The target is bacterial thioredoxin.

Target sequence: MEVNESNFKEFTGEKDRLVVLDFWAEWCGPCRMLAPVLEEIGTEYPEVAFGKVNVDEEAGLAQMFGIVSIPTLVFMKNGKIIKKSVGYLDADGLRAVLDGLI

Starting nanobody, numbered sequentially along the chain: EVQLQASGGGLVQPGGSLRLSCAASGITVSKNYMSWYRQAPGKQREVVATILKLGTTLYQDSVEGRFTISRDMAKNTVYLQMNSLKPEDTAVYFCNALVSYRGGGQYWGQGTQVTVSS

Co-folded model of the target and the binder:
């Protein structure tokens, strides 16, 4: 799901639901490699909300989350950051992170 | 020539309030991302509040509910209302303007000192 200024608070505000934000850009090759990984994992973890934030369109969100390199995955629950993962993750890596957070 | 002039800091007792102002020139506050950062002694500078282009406000967890960021477009000024101040809020506060994520688009004001002490 595309996350922007208009929907950010609603998307990240659902109580007790794990939210994963993918900070990405069109010019970022590793970001494009991560996209199909997130799609695959999304079908395996339907209880987890997956959103993507385009840093070129939503620079303020990227700044507020301290995003200094992309891709970065931000894991949130109840409006709070519980983990950041900088760089590309394959499906096994992402499963390991999610299993540790659920 | 973008200039950001921060003011309004001072010494205040715990539980007190301060209002910081950031007067901008060379940039329009409603067309860019405006933020307040702070830097305590021996710590890294951290974002405490951001106002996005459509007016959405975002806050660091430790200040949410106590601080309010706002802007006055007629004066081209951003404010930070700080209520229920704690000693942990002691820092130099900086105004920041972000035009774009990729390079060359970030501007900083001079800091204004906020000290919360009995």
């Amino acid at each position: 799901m595309e996350v922007n200024e208009s929907n950010f608070k609603e998307f990240t505000g659902e109580k007790d639901r794990l939210v994963v934000l993918d900070f990405w850009a069109e010019w970022c090759g590793p970001c494009r490699m991560l996209a199909p990984v997130l799609e695959e994992i999304g079908t395996e973890y339907p209880e987890v909300a997956f959103g993507k934030v385009n840093v070129d369109e939503e620079a303020g969100l990227a700044q507020m989350f301290g995003i200094v390199s992309i891709p970065t995955l931000v894991f949130m629950k109840n409006g709070k950051i519980i983990k950041k993962s900088v760089g590309y993750l394959d499906a096994d890596g992402l499963r390991a992170v999610l299993d540790g957070l659920i | 020539e973008v200039q950001l002039q921060a003011s309004g800091g001072g010494l205040v007792q715990p539980g007190g309030s301060l209002r910081l102002s950031c007067a901008a020139s060379g940039i329009t506050v409603s067309k860019n991302y405006m933020s307040w950062y702070r830097q305590a002694p021996g710590k890294q500078r951290e974002v405490v509040a951001t106002i996005l282009k459509l007016g959405t406000t975002l806050y660091q967890d430790s200040v949410e509910g106590r601080f309010t960021i706002s802007r006055d477009m007629a004066k081209n000024t951003v404010y930070l209302q700080m209520n229920s101040l704690k000693p942990e809020d002691t820092a130099v506060y900086f105004c920041n303007a972000l035009v774009s994520y990729r390079g060359g688009g970030q501007y900083w004001g001079q800091g204004t000192q906020v000290t919360v002490s009995s």

The structures and binding effects described here may be plausible, but all are computed rather than measured.

## Leu52 in CDR2

Is the Leu52→Asn variant predicted to bind less well than the starting design?

Result: Yes, far weaker binding is predicted. The binder's Leu52 rests against the target's Glu5, Gly60 and Leu61, whereas the variant cannot be placed on the target with confidence. A polar amide probably makes a poor stand-in for leucine's hydrophobic surface. The starting design remains the incumbent, the best so far.

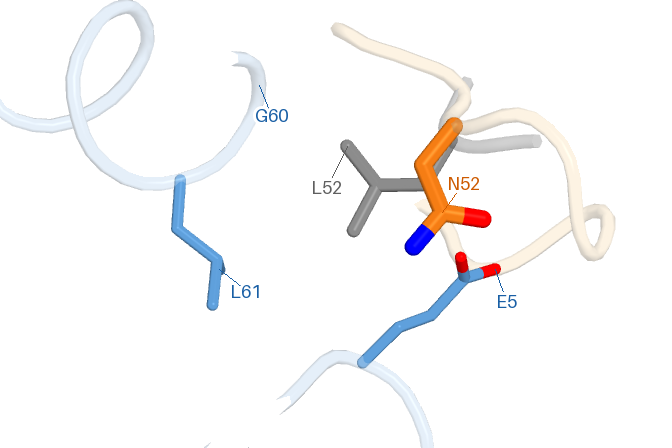
Leu52→Asn overlaid on the earlier pose, with the old side chain gray, the new one orange and the target's Glu5, Gly60 and Leu61 blue. Dashes in these pictures mark polar contacts in a single prediction; the text goes by what most predictions agree on, which may be fewer bonds.

## Tyr33 in CDR1

Does Tyr33→Glu make the modelled binder–target association less stable?

Result: Yes, it is predicted to become much less stable. The tyrosine covers the target's Ala59 and Gly60 and hydrogen-bonds to its Glu57 backbone. With glutamate, no reliable pose emerges. Losing the ring and bringing negative charge toward an acidic stretch could both contribute.

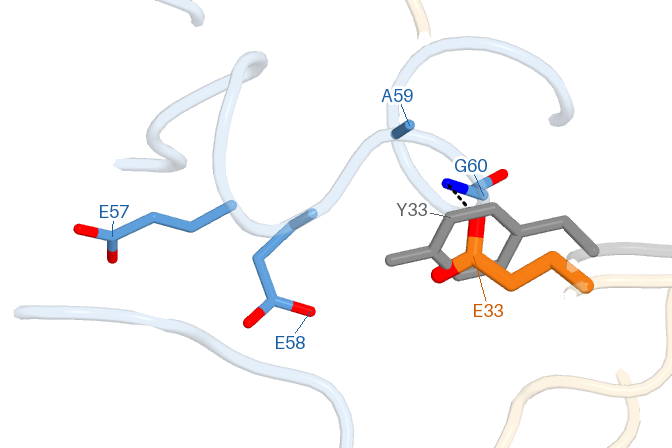
Tyr33→Glu beside the target's Glu57, Glu58, Ala59 and Gly60.

## Lys53 in CDR2

What happens to binding if we go with Lys53→Leu?

Result: Predicted binding improves, and this variant becomes the incumbent. Either residue hydrogen-bonds to the target's Glu5 through its backbone, while the binder's Tyr33 loses its bond to the target's Glu57. These contacts do not explain the gain.

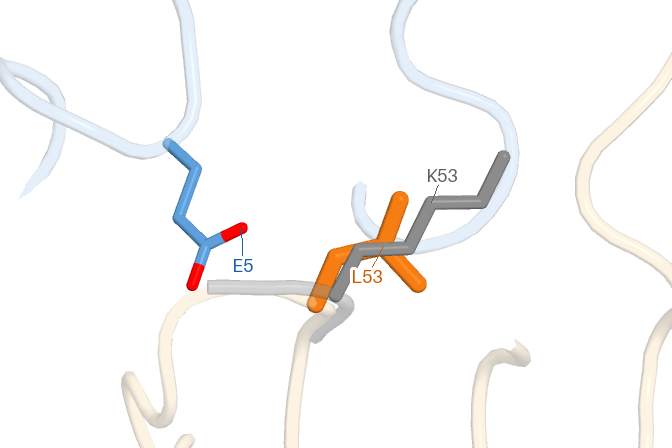
Lys53→Leu near the target's Glu5.

## Gln106 in CDR3

Would the Gln106→Arg variant be expected to bind less well than the incumbent?

Result: No, comparable binding is expected. Arginine is also a hydrogen-bond donor and preserves the bond to the target's Gln63, but its charge brings no evident benefit. Glutamine stays.

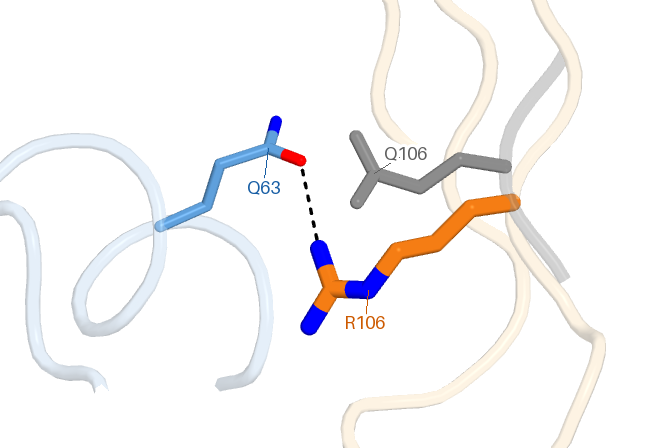
Gln106→Arg near the target's Gln63.

## Thr56 in CDR2

Is Thr56→Ile predicted to destabilize the association?

Result: Yes, the modelled association is less stable. Isoleucine still touches the target's Glu5 and Lys9, but threonine's backbone and side-chain hydrogen bonds to Glu5 disappear. Packing alone apparently cannot replace a hydroxyl next to this carboxylate, so threonine stays.

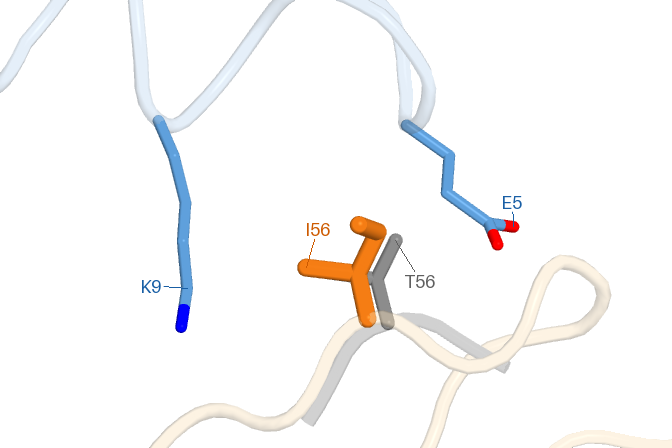
Thr56→Ile with the target's Glu5 and Lys9.

## Leu54 in CDR2

What happens to binding with Leu54→His?

Result: It is predicted to get much weaker. Leucine lies against the target's Glu5 and bonds to it through the backbone, while the histidine variant has no dependable pose. A flat, polar ring may fit this part of the loop poorly.

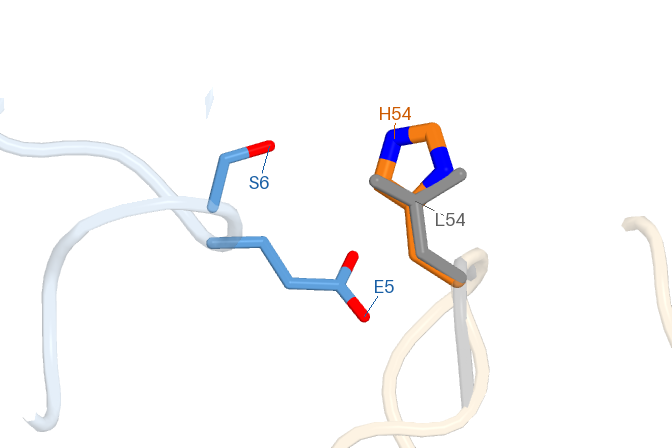
Leu54→His overlaid on the earlier pose, by the target's Glu5 and Ser6.

## Ser35 in CDR1

Is the Ser35→Asn variant expected to bind less well than the incumbent?

Result: Yes, weaker binding is expected. The hydrogen bond to the target's Gln63 survives, and the binder's Thr50 gains contact with the target's Met64. The contacts do not account for the decline, though the larger amide may be harder to accommodate.

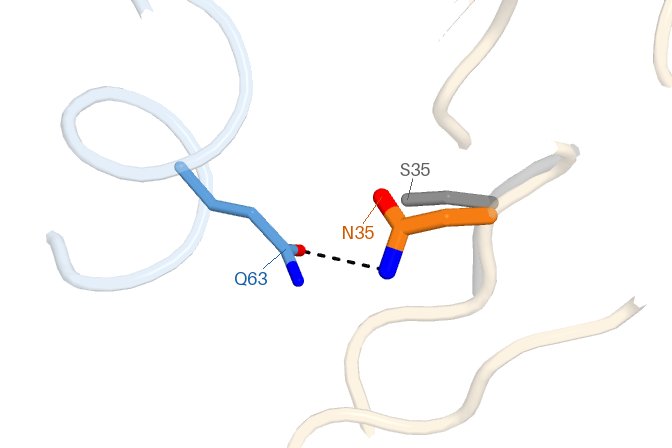
Ser35→Asn next to the target's Gln63.

## Asn96 in CDR3

Does Asn96→Tyr make the modelled association less stable?

Result: Yes, predicted stability falls. Asparagine hydrogen-bonds to the target's Gln63, whereas tyrosine only leans against it, and the binder's Leu98 loses its own contact with that glutamine. The ring probably crowds a site better served by a small polar group.

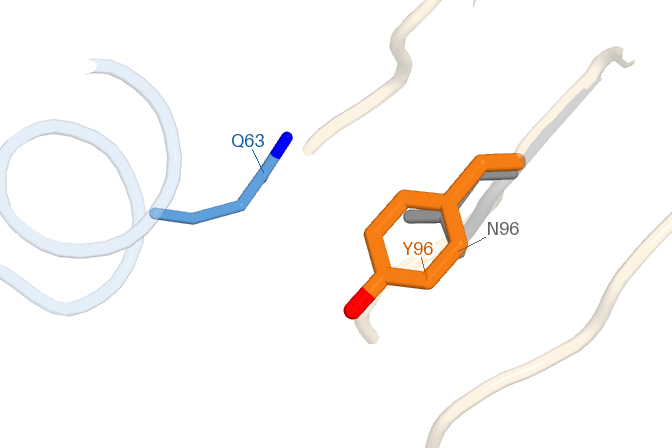
Asn96→Tyr beside the target's Gln63.

## Leu54 revisited

What if we go with Leu54→Val?

Result: Predicted binding drops sharply. As with histidine, the pose becomes uncertain, so leucine's contacts with the target's Glu5 can no longer be counted on. Valine is hydrophobic too, but shorter and branched nearer the backbone, which suggests that leucine's particular shape matters.

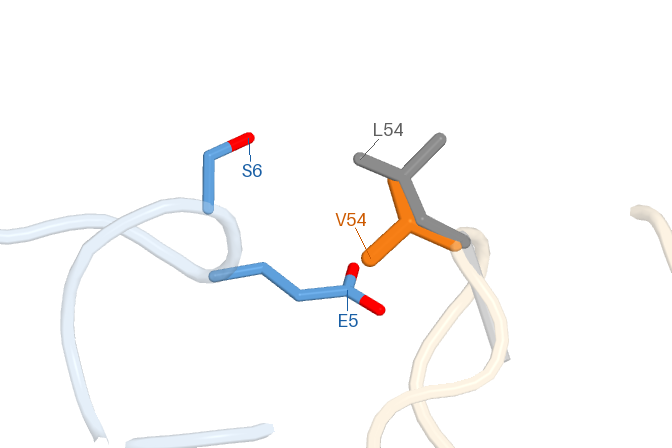
Leu54→Val overlaid on the earlier pose, near the target's Glu5 and Ser6.

## Leu52 revisited

Is weaker binding predicted for Leu52→Lys?

Result: Yes, much weaker binding is predicted. Lysine might seem a natural partner for the target's Glu5, yet no trustworthy pose is found. Together with the asparagine variant, this suggests that the patch formed with the target's Gly60 and Leu61 needs a nonpolar side chain.

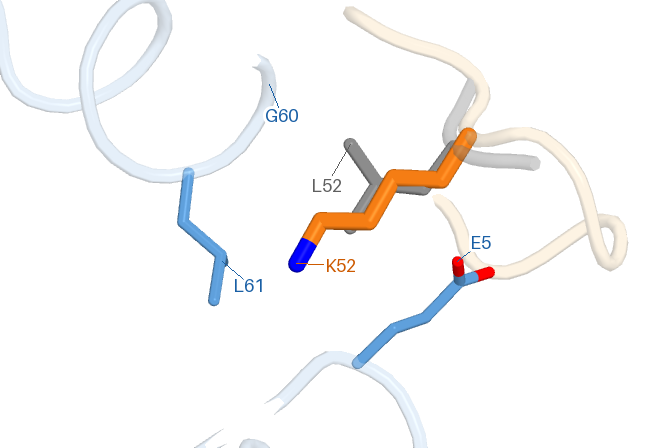
Leu52→Lys overlaid on the earlier pose, with the target's Glu5, Gly60 and Leu61.

## Tyr59 in CDR2

Does Tyr59→Phe destabilize the modelled association?

Result: No, computed stability is about the same. Both rings merely graze the target's Met64, so the hydroxyl seems to contribute little. The incumbent keeps tyrosine.

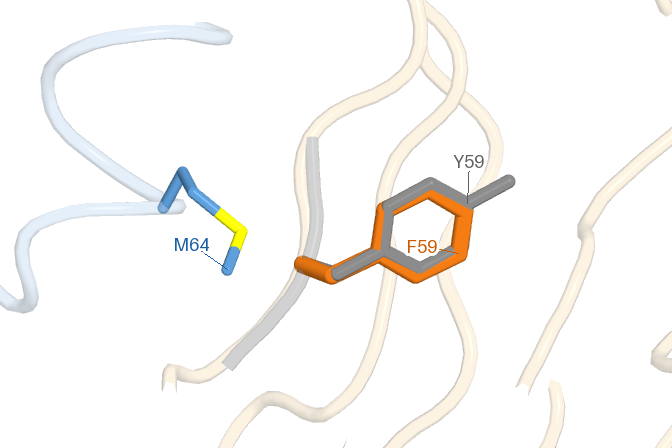
Tyr59→Phe near the target's Met64.

## A larger ring at position 59

What happens to binding with Tyr59→Trp?

Result: Nothing really; the prediction is roughly unchanged. Tryptophan brushes the target's Lys9 as well as Met64, probably too lightly to matter, and is not carried forward.

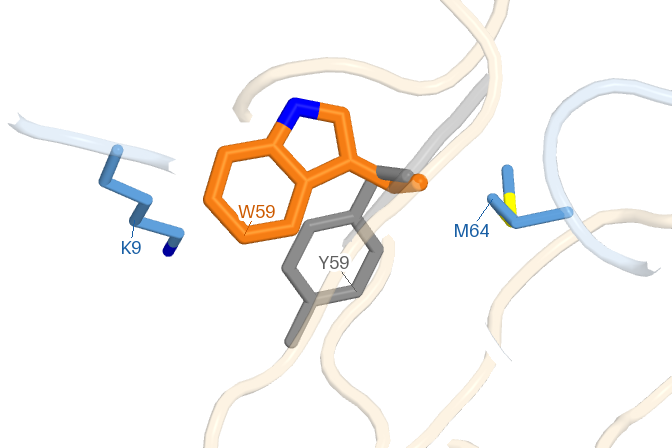
Tyr59→Trp with the target's Lys9 and Met64.

## Val99 in CDR3

Would the Val99→Arg variant be expected to bind less well than the incumbent?

Result: No, better binding is predicted. Neither residue makes lasting contact with the target, but the binder's Tyr101 now packs against the target's Trp27. The effect may be indirect, perhaps through the shape of CDR3. The new incumbent carries Lys53→Leu/Val99→Arg.

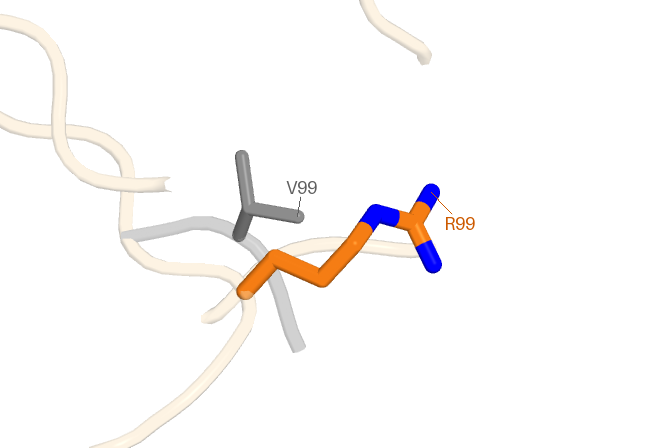
Val99→Arg, with no target residue close enough to be drawn.

## Position 59 with Arg99 in place

Does Tyr59→Phe make the modelled association less stable in this new background?

Result: No, predicted stability again holds about level. Either ring only skims the target's Met64, as befits a position on the rim of the interface. Tyrosine stays.

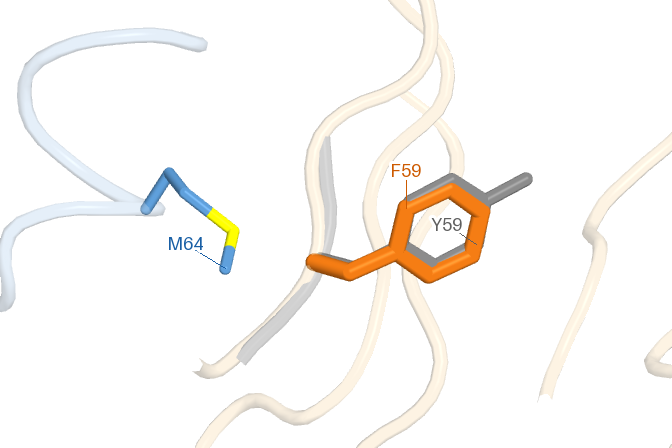
Tyr59→Phe beside the target's Met64.

## Ser35 revisited

What happens if we go with Ser35→Thr?

Result: Modelled binding is roughly unchanged, so serine stays. Threonine keeps a hydroxyl and the bond to the target's Gln63. The binder's Thr50 gains contact with the target's Met64, as it did in the asparagine variant. A compact hydroxyl side chain seems easier to house here than an amide.

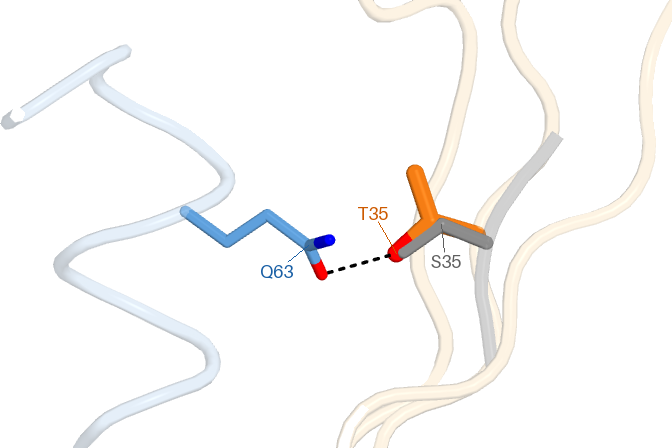
Ser35→Thr next to the target's Gln63.

## Thr50 in CDR2

Is the Thr50→Met variant predicted to bind less well than the incumbent?

Result: No, better binding is expected. Threonine hardly reaches the target's Gly60, Gln63 and Met64, whereas the longer, flexible methionine settles against them. Filling that space on the helix apparently outweighs the lost hydrogen bond between the binder's Ser35 and the target's Gln63. The substitution joins the incumbent.

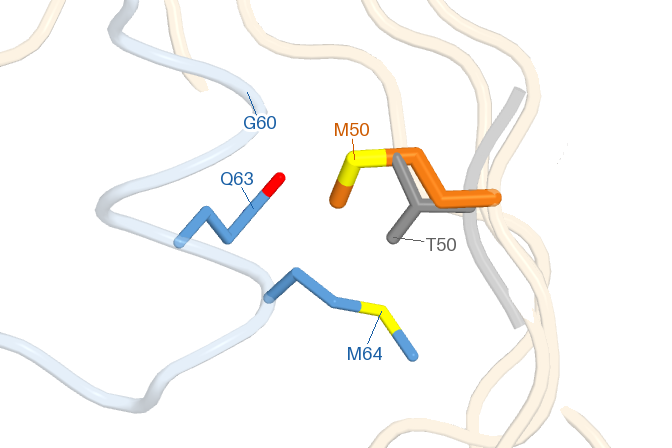
Thr50→Met with the target's Gly60, Gln63 and Met64.

## Position 53 revisited

Does Leu53→Phe make the modelled association less stable?

Result: Yes, it is predicted to become less stable. The backbone bond to the target's Glu5 persists, so the contacts again offer no explanation. Leucine has now fared better than both lysine and phenylalanine, perhaps because it suits the loop itself.

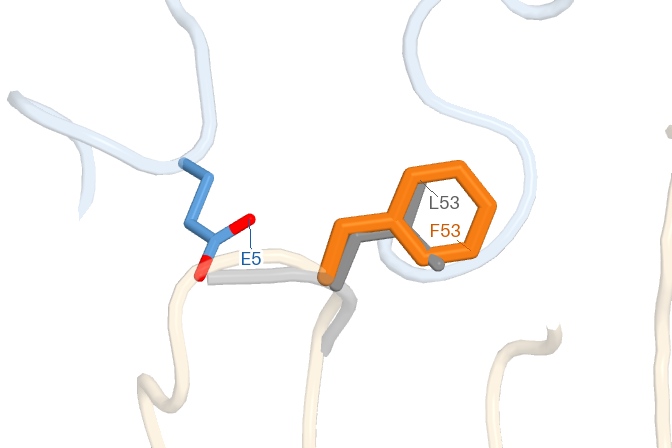
Leu53→Phe near the target's Glu5.

## Leu58 in CDR2

What happens to binding with Leu58→Trp?

Result: Predicted binding gets far weaker. Leucine touches the target's Phe8 and Met64, but tryptophan retains only Met64. The binder's Leu52 gains contact with that methionine, while its Val47 loses it and its Tyr101 no longer bonds to the target's Ile67 backbone. The bulky ring probably shifts the whole fit.

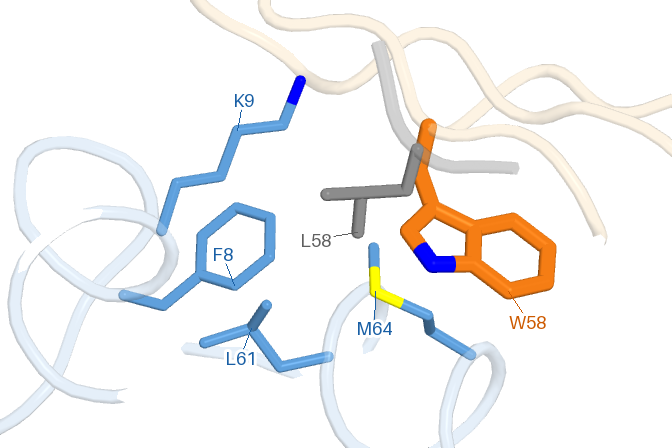
Leu58→Trp among the target's Phe8, Lys9, Leu61 and Met64.

## A charge at position 58

Would the Leu58→Asp variant be expected to bind less well than the incumbent?

Result: Yes, far weaker binding is expected. Aspartate likewise keeps the target's Met64 but loses Phe8. The binder's Val47, Met50 and Thr57 let go of the target's Met64, Gly60 and Lys9, respectively. New contacts from its Leu54 to the target's Ser6, and its Thr56 to Phe8, do not appear to compensate. This hydrophobic site seems to tolerate charge as poorly as bulk.

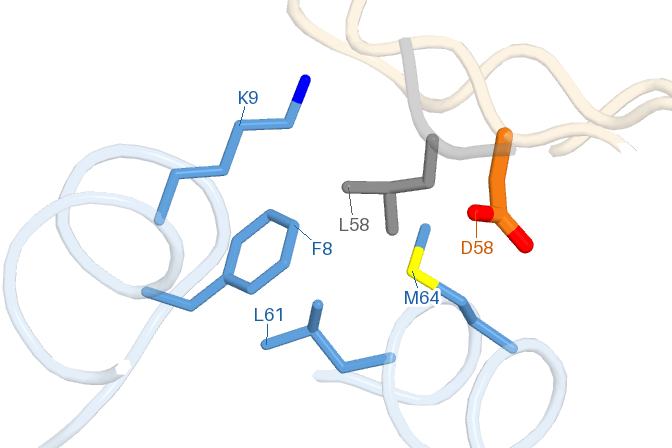
Leu58→Asp among the target's Phe8, Lys9, Leu61 and Met64.

## What this target wants

The best design overall carries Thr50→Met/Lys53→Leu/Val99→Arg. Its interface is modelled with confidence, and it is predicted to bind far better than the starting nanobody.

Final sequence: EVQLQASGGGLVQPGGSLRLSCAASGITVSKNYMSWYRQAPGKQREVVAMILLLGTTLYQDSVEGRFTISRDMAKNTVYLQMNSLKPEDTAVYFCNALRSYRGGGQYWGQGTQVTVSS

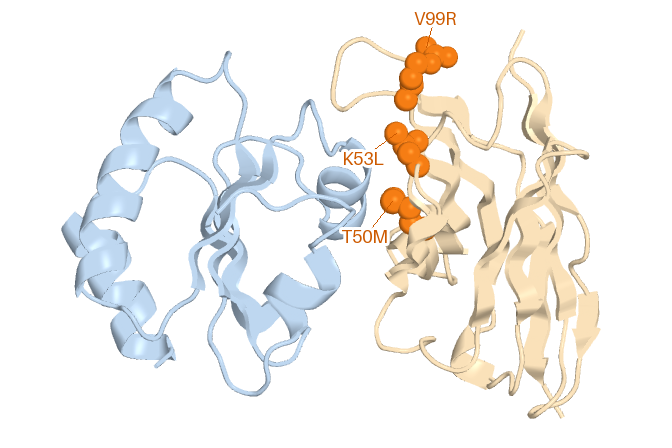
The final complex, with the target pale blue, the binder pale orange and the substituted side chains as orange spheres.

The predictions favor well-fitted nonpolar side chains along the target's helix from Ala59 to Met64. The binder's Tyr33 covers Ala59 and Gly60, its Met50 fills space beside Gly60, Gln63 and Met64, its Leu52 rests on Gly60 and Leu61, and its Leu58 bridges Phe8 and Met64.

They also favor keeping the hydrogen bonds around the target's Glu5 and Gln63. Glu5 is held by the backbone of binder residues 53 to 56 and the hydroxyl of Thr56, with leucine preferred at 53 and 54. Gln63 pairs with the binder's Tyr37, Asn96 and Gln106, though arginine serves about equally at 106. In CDR3, Arg99 is favored without steady target contact, and nearby Tyr101 reaches the target's Trp27 and Ile67.

On the binder, the computed results argue against acidic residues at 33 and 58, polar ones at 52, histidine or valine at 54, isoleucine at 56, asparagine at 35, and aromatic rings at 53, 58 and 96. Swapping rings at position 59 is predicted to make little difference.